# Design review: an antibody Fv against Pyrodictium lipoate–protein ligase

The starting design is an antibody Fv whose heavy chain (HC) CDR-H3 and light chain (LC) loops sit against a largely helical face of Pyrodictium lipoate–protein ligase. The target sequence may represent just one domain of the enzyme.

Target: MPHLVSSLHSVYKVIRIPGGKTLEITMTVDEECKIVYISISGDFFVYPPEALEMLERELQGCSNTDCITNMVSRTHKSAKALGFTWKQLAETITKLYRTACSSTDT

Starting design: VH: QVQLVETGGGLVQPGGSLRLSCEASEITFKRAYMTWVRQAPGKGLEWVSLIYSDGTISLSDSLKGRFTVSRDNSKNTMNLEMNSLRAGDTAVYYCARANRPDDTAIDVWGQGTTVTVSS VL: AIQLTQSPSSLSASVGDRVTITCQATHDILIGLNWYQQKPGKAPKLLIYDASNLQTGVPSRFSGSGFGTTFTFTISSLQPEDIATYFCHQYYNGRLIFGPGTKVEIK

Predicted structure:
Amino acid sequence: MPHLVSSLHSVYKVIRIPGGKTLEITMTVDEECKIVYISISGDFFVYPPEALEMLERELQGCSNTDCITNMVSRTHKSAKALGFTWKQLAETITKLYRTACSSTDT
Amino acid sequence: QVQLVETGGGLVQPGGSLRLSCEASEITFKRAYMTWVRQAPGKGLEWVSLIYSDGTISLSDSLKGRFTVSRDNSKNTMNLEMNSLRAGDTAVYYCARANRPDDTAIDVWGQGTTVTVSS
Amino acid sequence: AIQLTQSPSSLSASVGDRVTITCQATHDILIGLNWYQQKPGKAPKLLIYDASNLQTGVPSRFSGSGFGTTFTFTISSLQPEDIATYFCHQYYNGRLIFGPGTKVEIK
Repeated sequence: MPHLVSSLHSVYKVIRIPGGKTLEITMTVDEECKIVYISISGDFFVYPPEALEMLERELQGCSNTDCITNMVSRTHKSAKALGFTWKQLAETITKLYRTACSSTDT
Repeated sequence: QVQLVETGGGLVQPGGSLRLSCEASEITFKRAYMTWVRQAPGKGLEWVSLIYSDGTISLSDSLKGRFTVSRDNSKNTMNLEMNSLRAGDTAVYYCARANRPDDTAIDVWGQGTTVTVSS
Repeated sequence: AIQLTQSPSSLSASVGDRVTITCQATHDILIGLNWYQQKPGKAPKLLIYDASNLQTGVPSRFSGSGFGTTFTFTISSLQPEDIATYFCHQYYNGRLIFGPGTKVEIK
């Protein structure tokens, strides 16, 4: 896909969480800094089990950190996580987003 | 380095109109989110408006119907149209840019232009 | 209503003192809080973004922390050039929301 190669920027981060758990995030943004793909995985537990997949879907289309923060906040209100804190998740996603977008500004 | 320069401030009578302009020195203006923030003498910061890179606007509820914001990406400018001015609109008006890539932080501020509404 | 509050509204401290300012949000904003310094007669300047990240070029004596609704800004050793008003700020649904400011003076 030519436009994927020329217009997208992907980043990847693995974070070791206290207690030996791992948080792994892959994110792709387009040239307008819109999240077109995000995957959040690792050896943690989230309940209800669909909550993280729903968060991934909601984050697609986000084009600013306010959108990201709002989506994580909504998930925090309706889900529980073992193996990471919602603060850690928010910090990781926003940092990765800034990294992905820094190459599209100039 | 990014610089923002506001112009158009001055003395105006109540009920009058004024147009403020903000000119940016950077060619990447078209991707920035731009904002107007005002500060009345001795007071804190008050948000006025935001204009997204695509021209979509968000305006403070108390100013709707009197103020509007626009941008011209080809000229690297943002404008604030102020109508039906009142004494309470007296302030320094700052043009500012949301930080790239972090759109939640304002990393560049202009020097401000002063609007005085007085009879 | 979505608001930020700050405490204290003003403070006076000696050079070298540790200064702490608190900002409270009316709803959970996770890490979405920024801090600005405004010296008299000047435009504001960004110091801290996303609760705890130091902006490039800002001295390390400035720091921030917090999560959720309560945030803290600290100057570890107050310097004469730190006389200013400090504002917390959040971005929410296309709106910028500022705290009322905290005026910091030297004794």

Numbering is sequential along each chain. All structures and binding effects here are model predictions, and experiments might show something different.

In CDR-H3, HC P101 rests against target R98 and C101, while HC D103 and T104 cover target N64, T65 and D66. HC D102 and LC D50 both form salt bridges with target R98. LC L30, I31 and F67 lie along the target helices, LC N93 hydrogen-bonds to target D66 and N70, and HC R31 reaches the backbone of target E31 and T104.

Each mutant is built on, and compared with, the working design, meaning the best one so far.

## 1. HC Y33R

HC Y33R makes predicted binding much weaker. The CDR-H1 tyrosine only grazes target S63 and N64, yet the arginine mutant has no reliable pose. The ring may support the neighbouring loops in a way that a flexible, charged chain cannot.

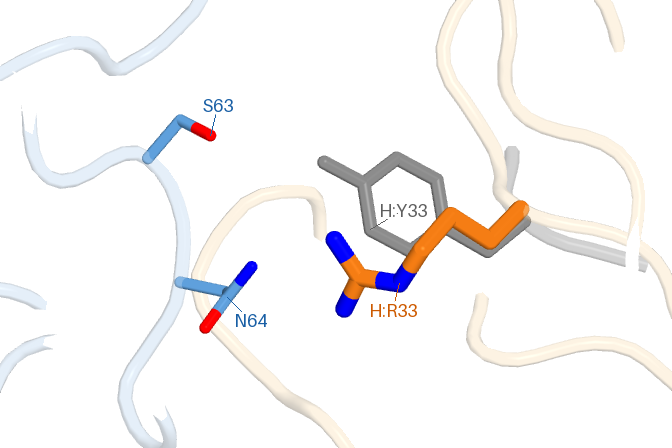
HC Y33R near target S63 and N64, with the old side chain gray, the new one orange and target residues blue. Here and below, any dashes link polar atoms that lie close in one sampled model; the text follows the consensus of the predictions, so the two can differ.

## 2. LC D50I

What LC D50I does is sharply reduce predicted binding. The CDR-L2 aspartate forms a salt bridge with target R98, which isoleucine cannot do. No dependable complex emerges, suggesting that this charge pair helps anchor the Fv.

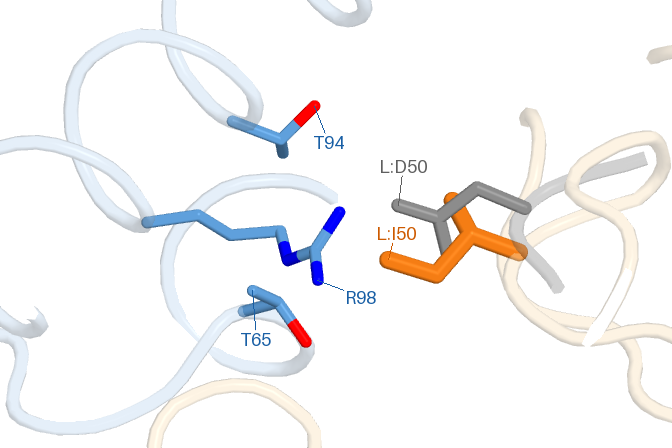
LC D50I with target T65, T94 and R98.

## 3. HC Y33E and LC N53S

The computed outcome for HC Y33E with LC N53S, against the working design, is a large loss. The tyrosine skims target S63 and N64, the CDR-L2 asparagine has no lasting contact, and the mutant cannot be placed with confidence. Losing the ring again is a possible cause, but the two mutations are not separated.

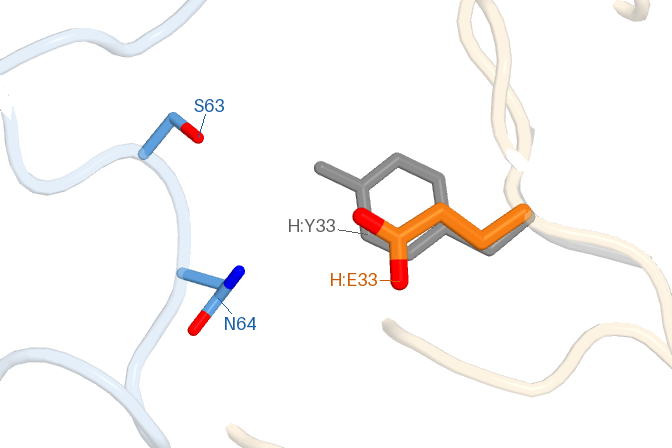
HC Y33E overlaid on the earlier pose, beside target S63 and N64.

## 4. LC I31K and LC Y92N

With LC I31K and Y92N in place, the Fv is expected to bind far worse. The CDR-L1 isoleucine lies against target K87 and E91, while the CDR-L3 tyrosine brushes target D66 and N70. The mutant's pose is uncertain. Lysine may be repelled by target K87, although either mutation could be responsible.

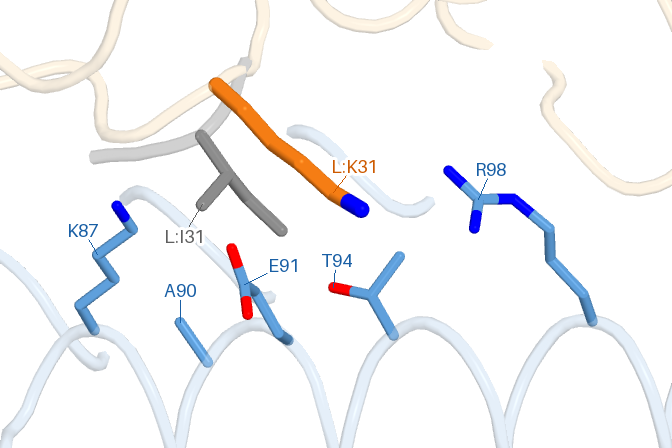
LC I31K with target K87, A90, E91, T94 and R98.

## 5. LC I31M

LC I31M makes modelled binding much weaker. Methionine keeps the position hydrophobic, but no trustworthy pose replaces the isoleucine's fit against target K87 and E91. A compact, branched shape may matter here, and both methionine and lysine lack it.

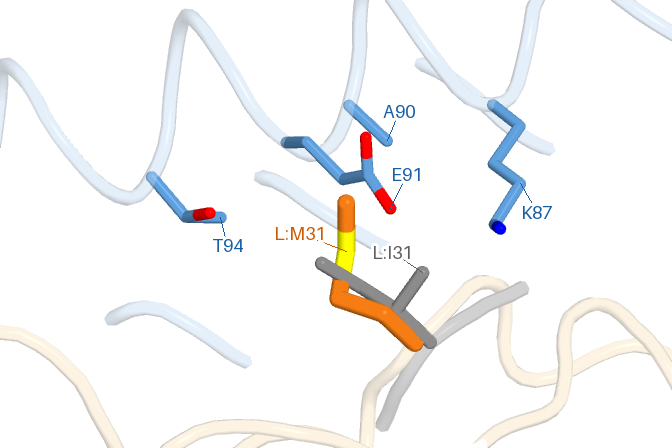
LC I31M overlaid on the earlier pose, with target K87, A90, E91 and T94.

## 6. HC P101D

HC P101D greatly reduces predicted binding. The proline nestles against target R98 and C101. Aspartate might in principle pair with that arginine, but the mutant finds no convincing placement. Proline probably supplies both a nonpolar surface and a backbone restraint for CDR-H3.

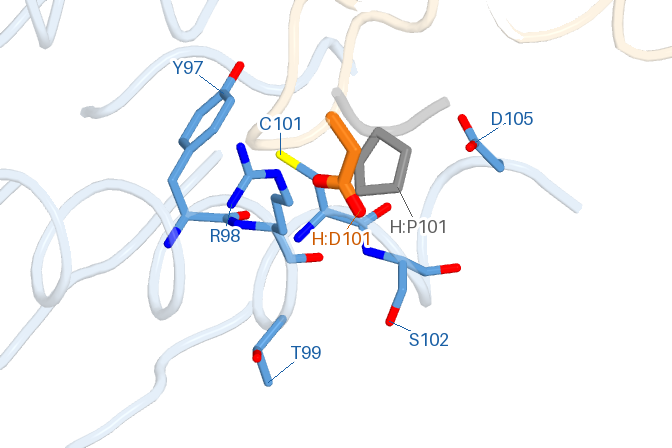
HC P101D overlaid on the earlier pose, near target Y97, R98, C101 and D105.

## 7. HC T104N

For HC T104N, the predicted outcome is a heavy loss. The CDR-H3 threonine sits against target T65 and D66, and with asparagine the binding mode becomes unclear. Threonine's branching may help shape the loop.

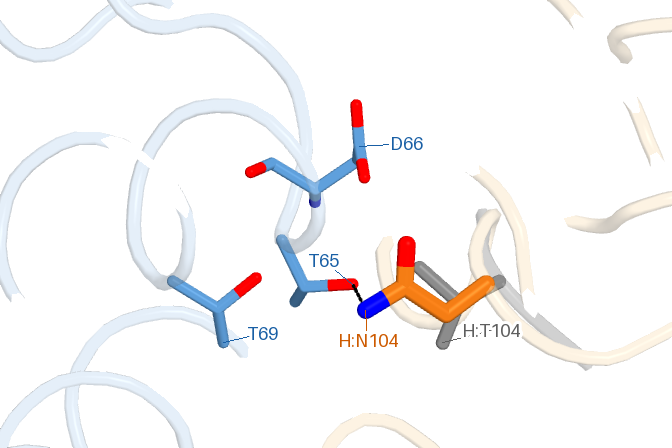
HC T104N with target T65, D66 and T69.

## 8. HC Y33W and HC T104P

Carrying HC Y33W and T104P, the Fv is predicted to bind far worse. The tyrosine's light touch on target S63 and N64 and the threonine's contact with target T65 and D66 give way to an unresolved pose. Tryptophan adds bulk and proline restricts the backbone, and either could disturb the loops.

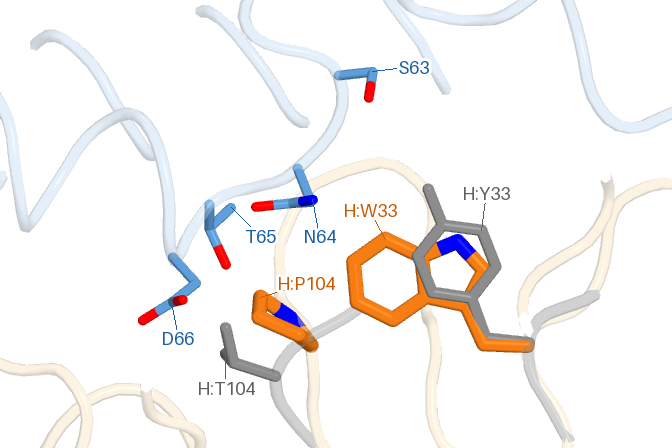
HC Y33W and T104P overlaid on the earlier pose, with target S63, N64, T65 and D66.

## 9. HC R31S and HC P101L

Together, HC R31S and P101L make computed binding much weaker. Serine is probably too short for the CDR-H1 arginine's hydrogen bonds to the backbone of target E31 and T104. Leucine removes the rigid ring beside target R98 and C101. With no reliable pose, the loss cannot be divided between them.

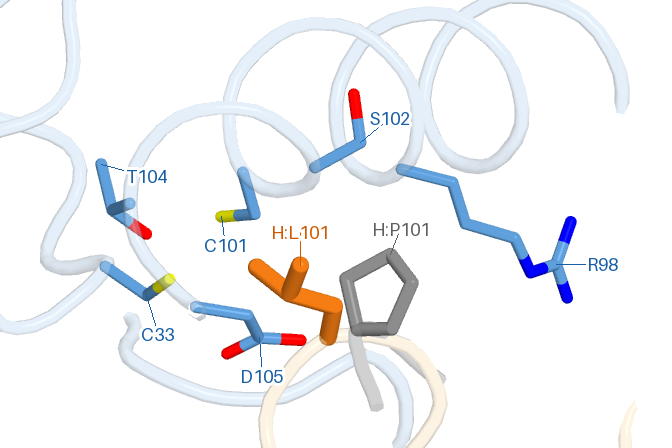
HC P101L overlaid on the earlier pose, near target C33, R98, C101 and D105.

## 10. HC T104E

What HC T104E does is cut predicted binding steeply, leaving no credible pose. Glutamate could repel target D66, which the threonine touches along with target T65. Neutral asparagine also fares badly, however, so loss of threonine's shape is the likelier common cause.

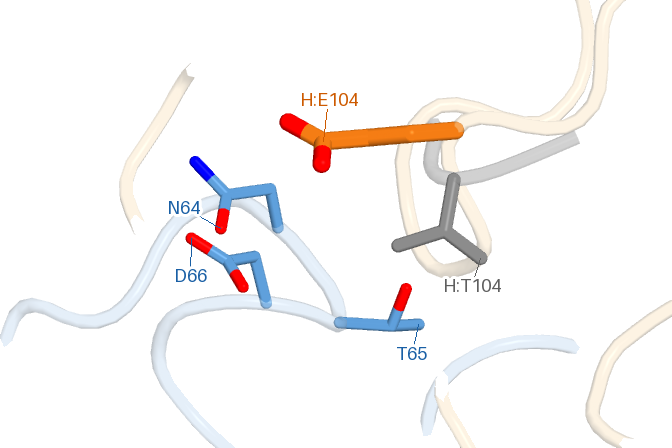
HC T104E overlaid on the earlier pose, with target N64, T65 and D66.

## 11. HC D103P

The predicted outcome for HC D103P is a gain. Proline keeps the aspartate's contact with target N64 but gives up its hydrogen bonds to target T65. HC P101 now makes a backbone-to-backbone hydrogen bond with target T65 and meets target Y97. Meanwhile, HC T104 leaves target T65 and D66, and LC I31 leaves target K87.

Proline plausibly holds CDR-H3 in a better-fitting shape, and it also removes a negative charge near target D66. The mutation joins the working design.

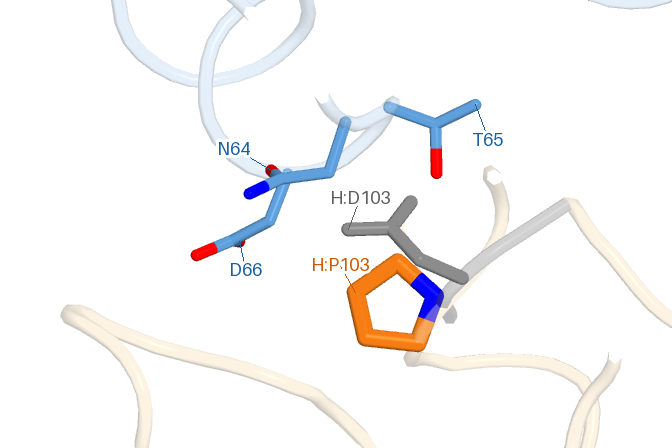
HC D103P with target N64, T65 and D66.

## 12. HC T28N

With HC T28N, the Fv is expected to bind much worse. Neither side chain holds a contact with the target from this CDR-H1 position. Yet HC R31 loses the salt bridge and packing it has with target D105 in the working design, and HC P101 loses its backbone bond to target T65. The effect appears indirect, perhaps through a shift of CDR-H1.

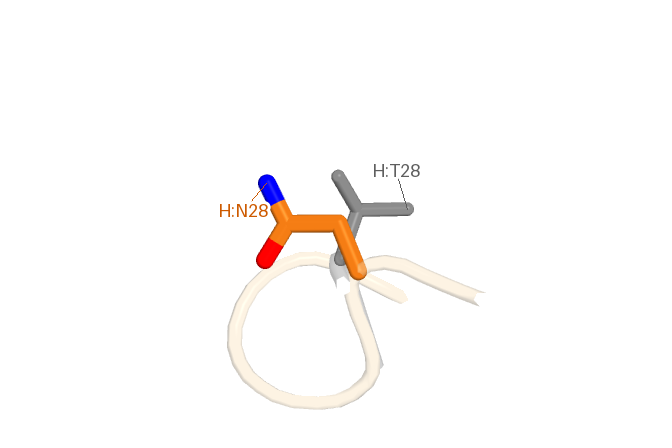
HC T28N, with the old binder overlaid on the new pose and no target residue close enough to draw.

## 13. HC N99R and LC L30F

HC N99R with LC L30F makes predicted binding stronger. The CDR-H3 position makes no persistent contact as either asparagine or arginine. In CDR-L1, leucine touches target T69, V72 and S73, whereas phenylalanine gives up the first and extends to target H76, W86, K87 and A90. LC I31 gains target T69 and K87 but loses E91, LC D28 loses a hydrogen bond to target H76, and LC F67 leaves target W86.

The larger ring seems well suited to this partly hydrophobic patch between helices, but neither mutation is tested alone. Both are carried forward.

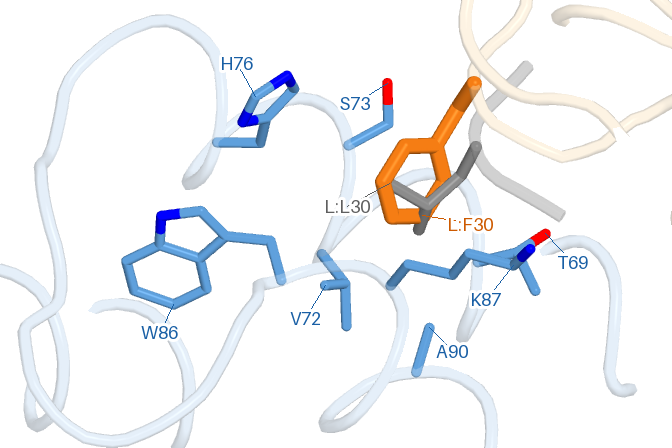
LC L30F among target T69, V72, S73, H76, W86, K87 and A90.

## 14. HC A105K

What HC A105K does is boost predicted binding. The CDR-H3 alanine has no regular contact, and lysine brings a positive charge close to target R98, which would normally be unfavourable. Elsewhere, LC D28 gains contact with target K77. These contacts do not readily explain the improvement. The lysine stays in the working design.

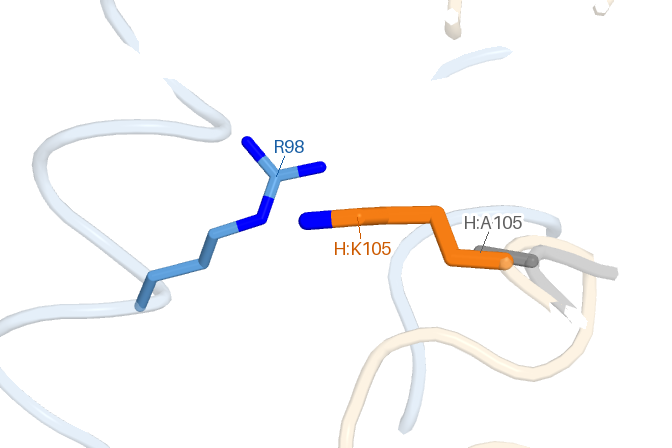
HC A105K beside target R98.

## 15. LC Y92Q

The computed outcome for LC Y92Q is a wash. Tyrosine makes glancing contacts with target D66, N70 and K77, and glutamine keeps only the one with D66. The ring appears to contribute little, and the working design is unchanged.

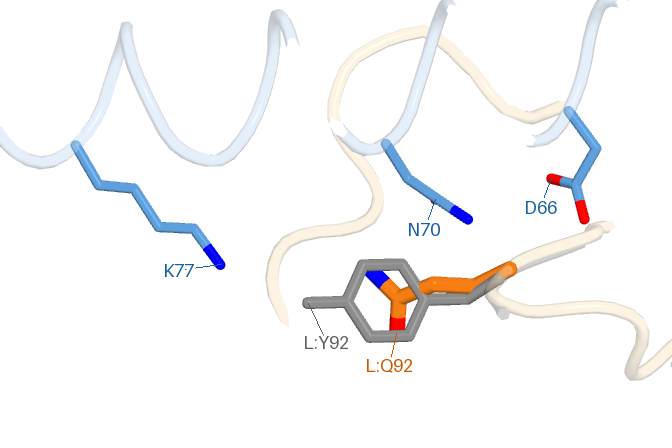
LC Y92Q with target D66, N70 and K77.

## 16. HC P103V

With HC P103V in place, the Fv is predicted to bind worse. Valine keeps target N64 and adds D66. HC R31 gains contact with target D105, HC R100 forms a salt bridge with target E32, and LC F30 reaches target T69. However, HC R100 loses its packing against target C101, and HC D102 against target T65.

Valine is uncharged too, so proline's advantage probably involves backbone restraint, which the original aspartate also lacks. The proline stays.

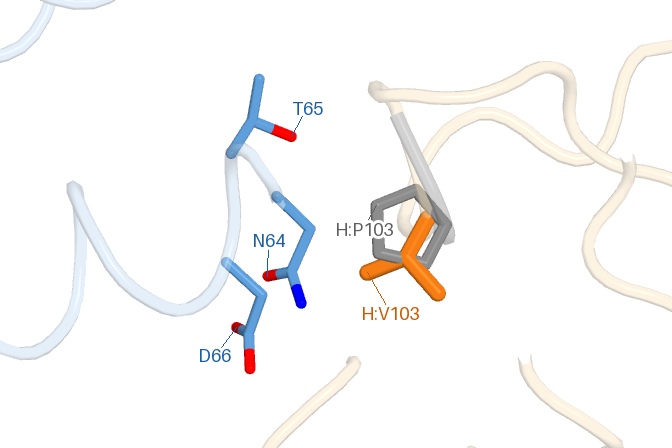
HC P103V with target N64, T65 and D66.

## 17. HC Y52F

HC Y52F makes no real difference to predicted binding. The CDR-H2 tyrosine lightly touches target N64 and D66, and phenylalanine touches only N64. The hydroxyl looks dispensable, but removing it brings no benefit, so tyrosine is retained.

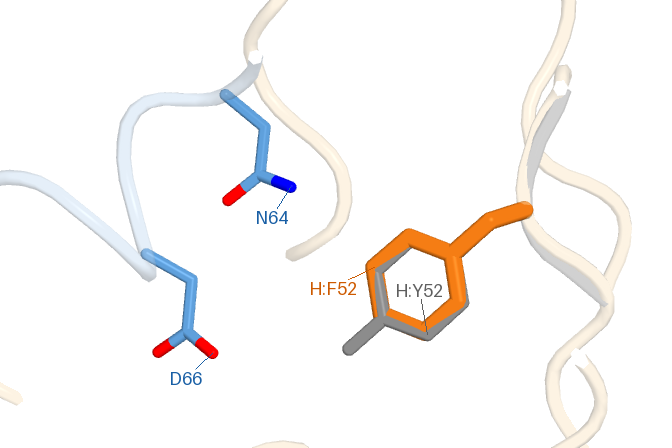
HC Y52F with target N64 and D66.

## 18. LC S52G

LC S52G leaves modelled binding about as it was. The CDR-L2 serine just reaches target K87 and E91, while glycine keeps no stable contact. This edge of the interface seems to matter little, and the mutation is not adopted.

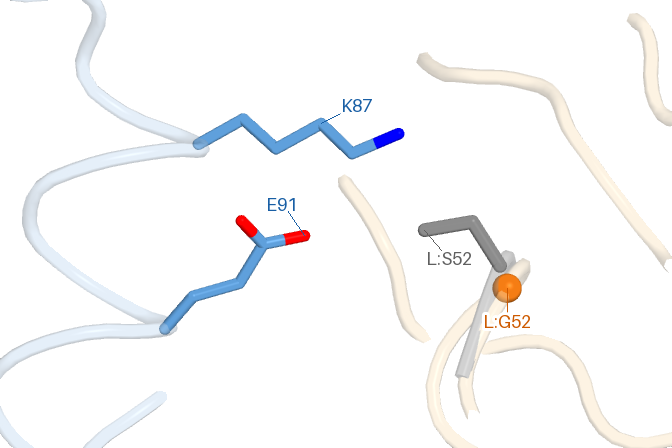
LC S52G near target K87 and E91.

## The best design

Mutant 14 is the best overall, combining HC N99R, D103P and A105K with LC L30F. It is predicted to bind far better than the starting design, and its interface is modelled with confidence.

Final design: VH: QVQLVETGGGLVQPGGSLRLSCEASEITFKRAYMTWVRQAPGKGLEWVSLIYSDGTISLSDSLKGRFTVSRDNSKNTMNLEMNSLRAGDTAVYYCARARRPDPTKIDVWGQGTTVTVSS VL: AIQLTQSPSSLSASVGDRVTITCQATHDIFIGLNWYQQKPGKAPKLLIYDASNLQTGVPSRFSGSGFGTTFTFTISSLQPEDIATYFCHQYYNGRLIFGPGTKVEIK

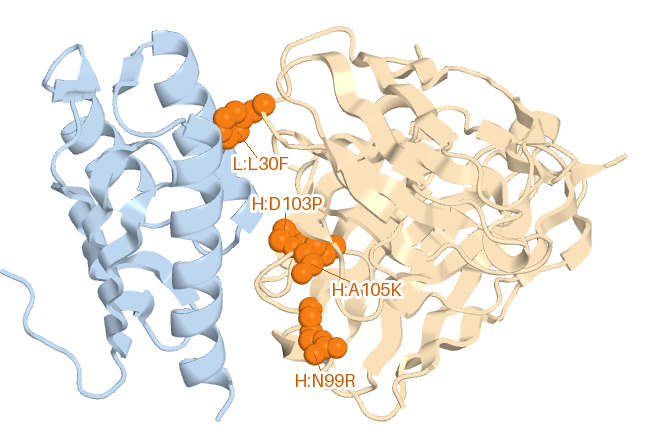
The whole final complex, with the target pale blue, the binder pale orange and side chains that differ from the start as orange spheres.

## What this target wants

The predictions favour acidic partners for target R98, supplied by LC D50 and HC D102, and arginines at HC 31 and 100 facing target D105. They favour prolines at HC 101 and 103, in a CDR-H3 that hydrogen-bonds to target T65 and lies against target N64, Y97 and C101. Lysine at HC 105 is also preferred to alanine, for reasons that remain unclear.

On the light chain, the preferred arrangement has an aromatic ring at LC 30 spanning target V72, H76, W86 and A90, though it is tested only alongside HC N99R. Next to it, a branched hydrophobic residue at LC 31 meets target K87. LC N93 and the LC G94 backbone provide hydrogen bonds to target N70 and D66, respectively.

The predictions argue against removing the LC D50 charge, lengthening LC I31 or replacing either CDR-H3 proline. They also favour keeping HC T28, Y33 and T104, despite their sparse or absent contacts in the best design. The peripheral positions HC 52, LC 52 and LC 92 each tolerate a substitution, but with no predicted gain.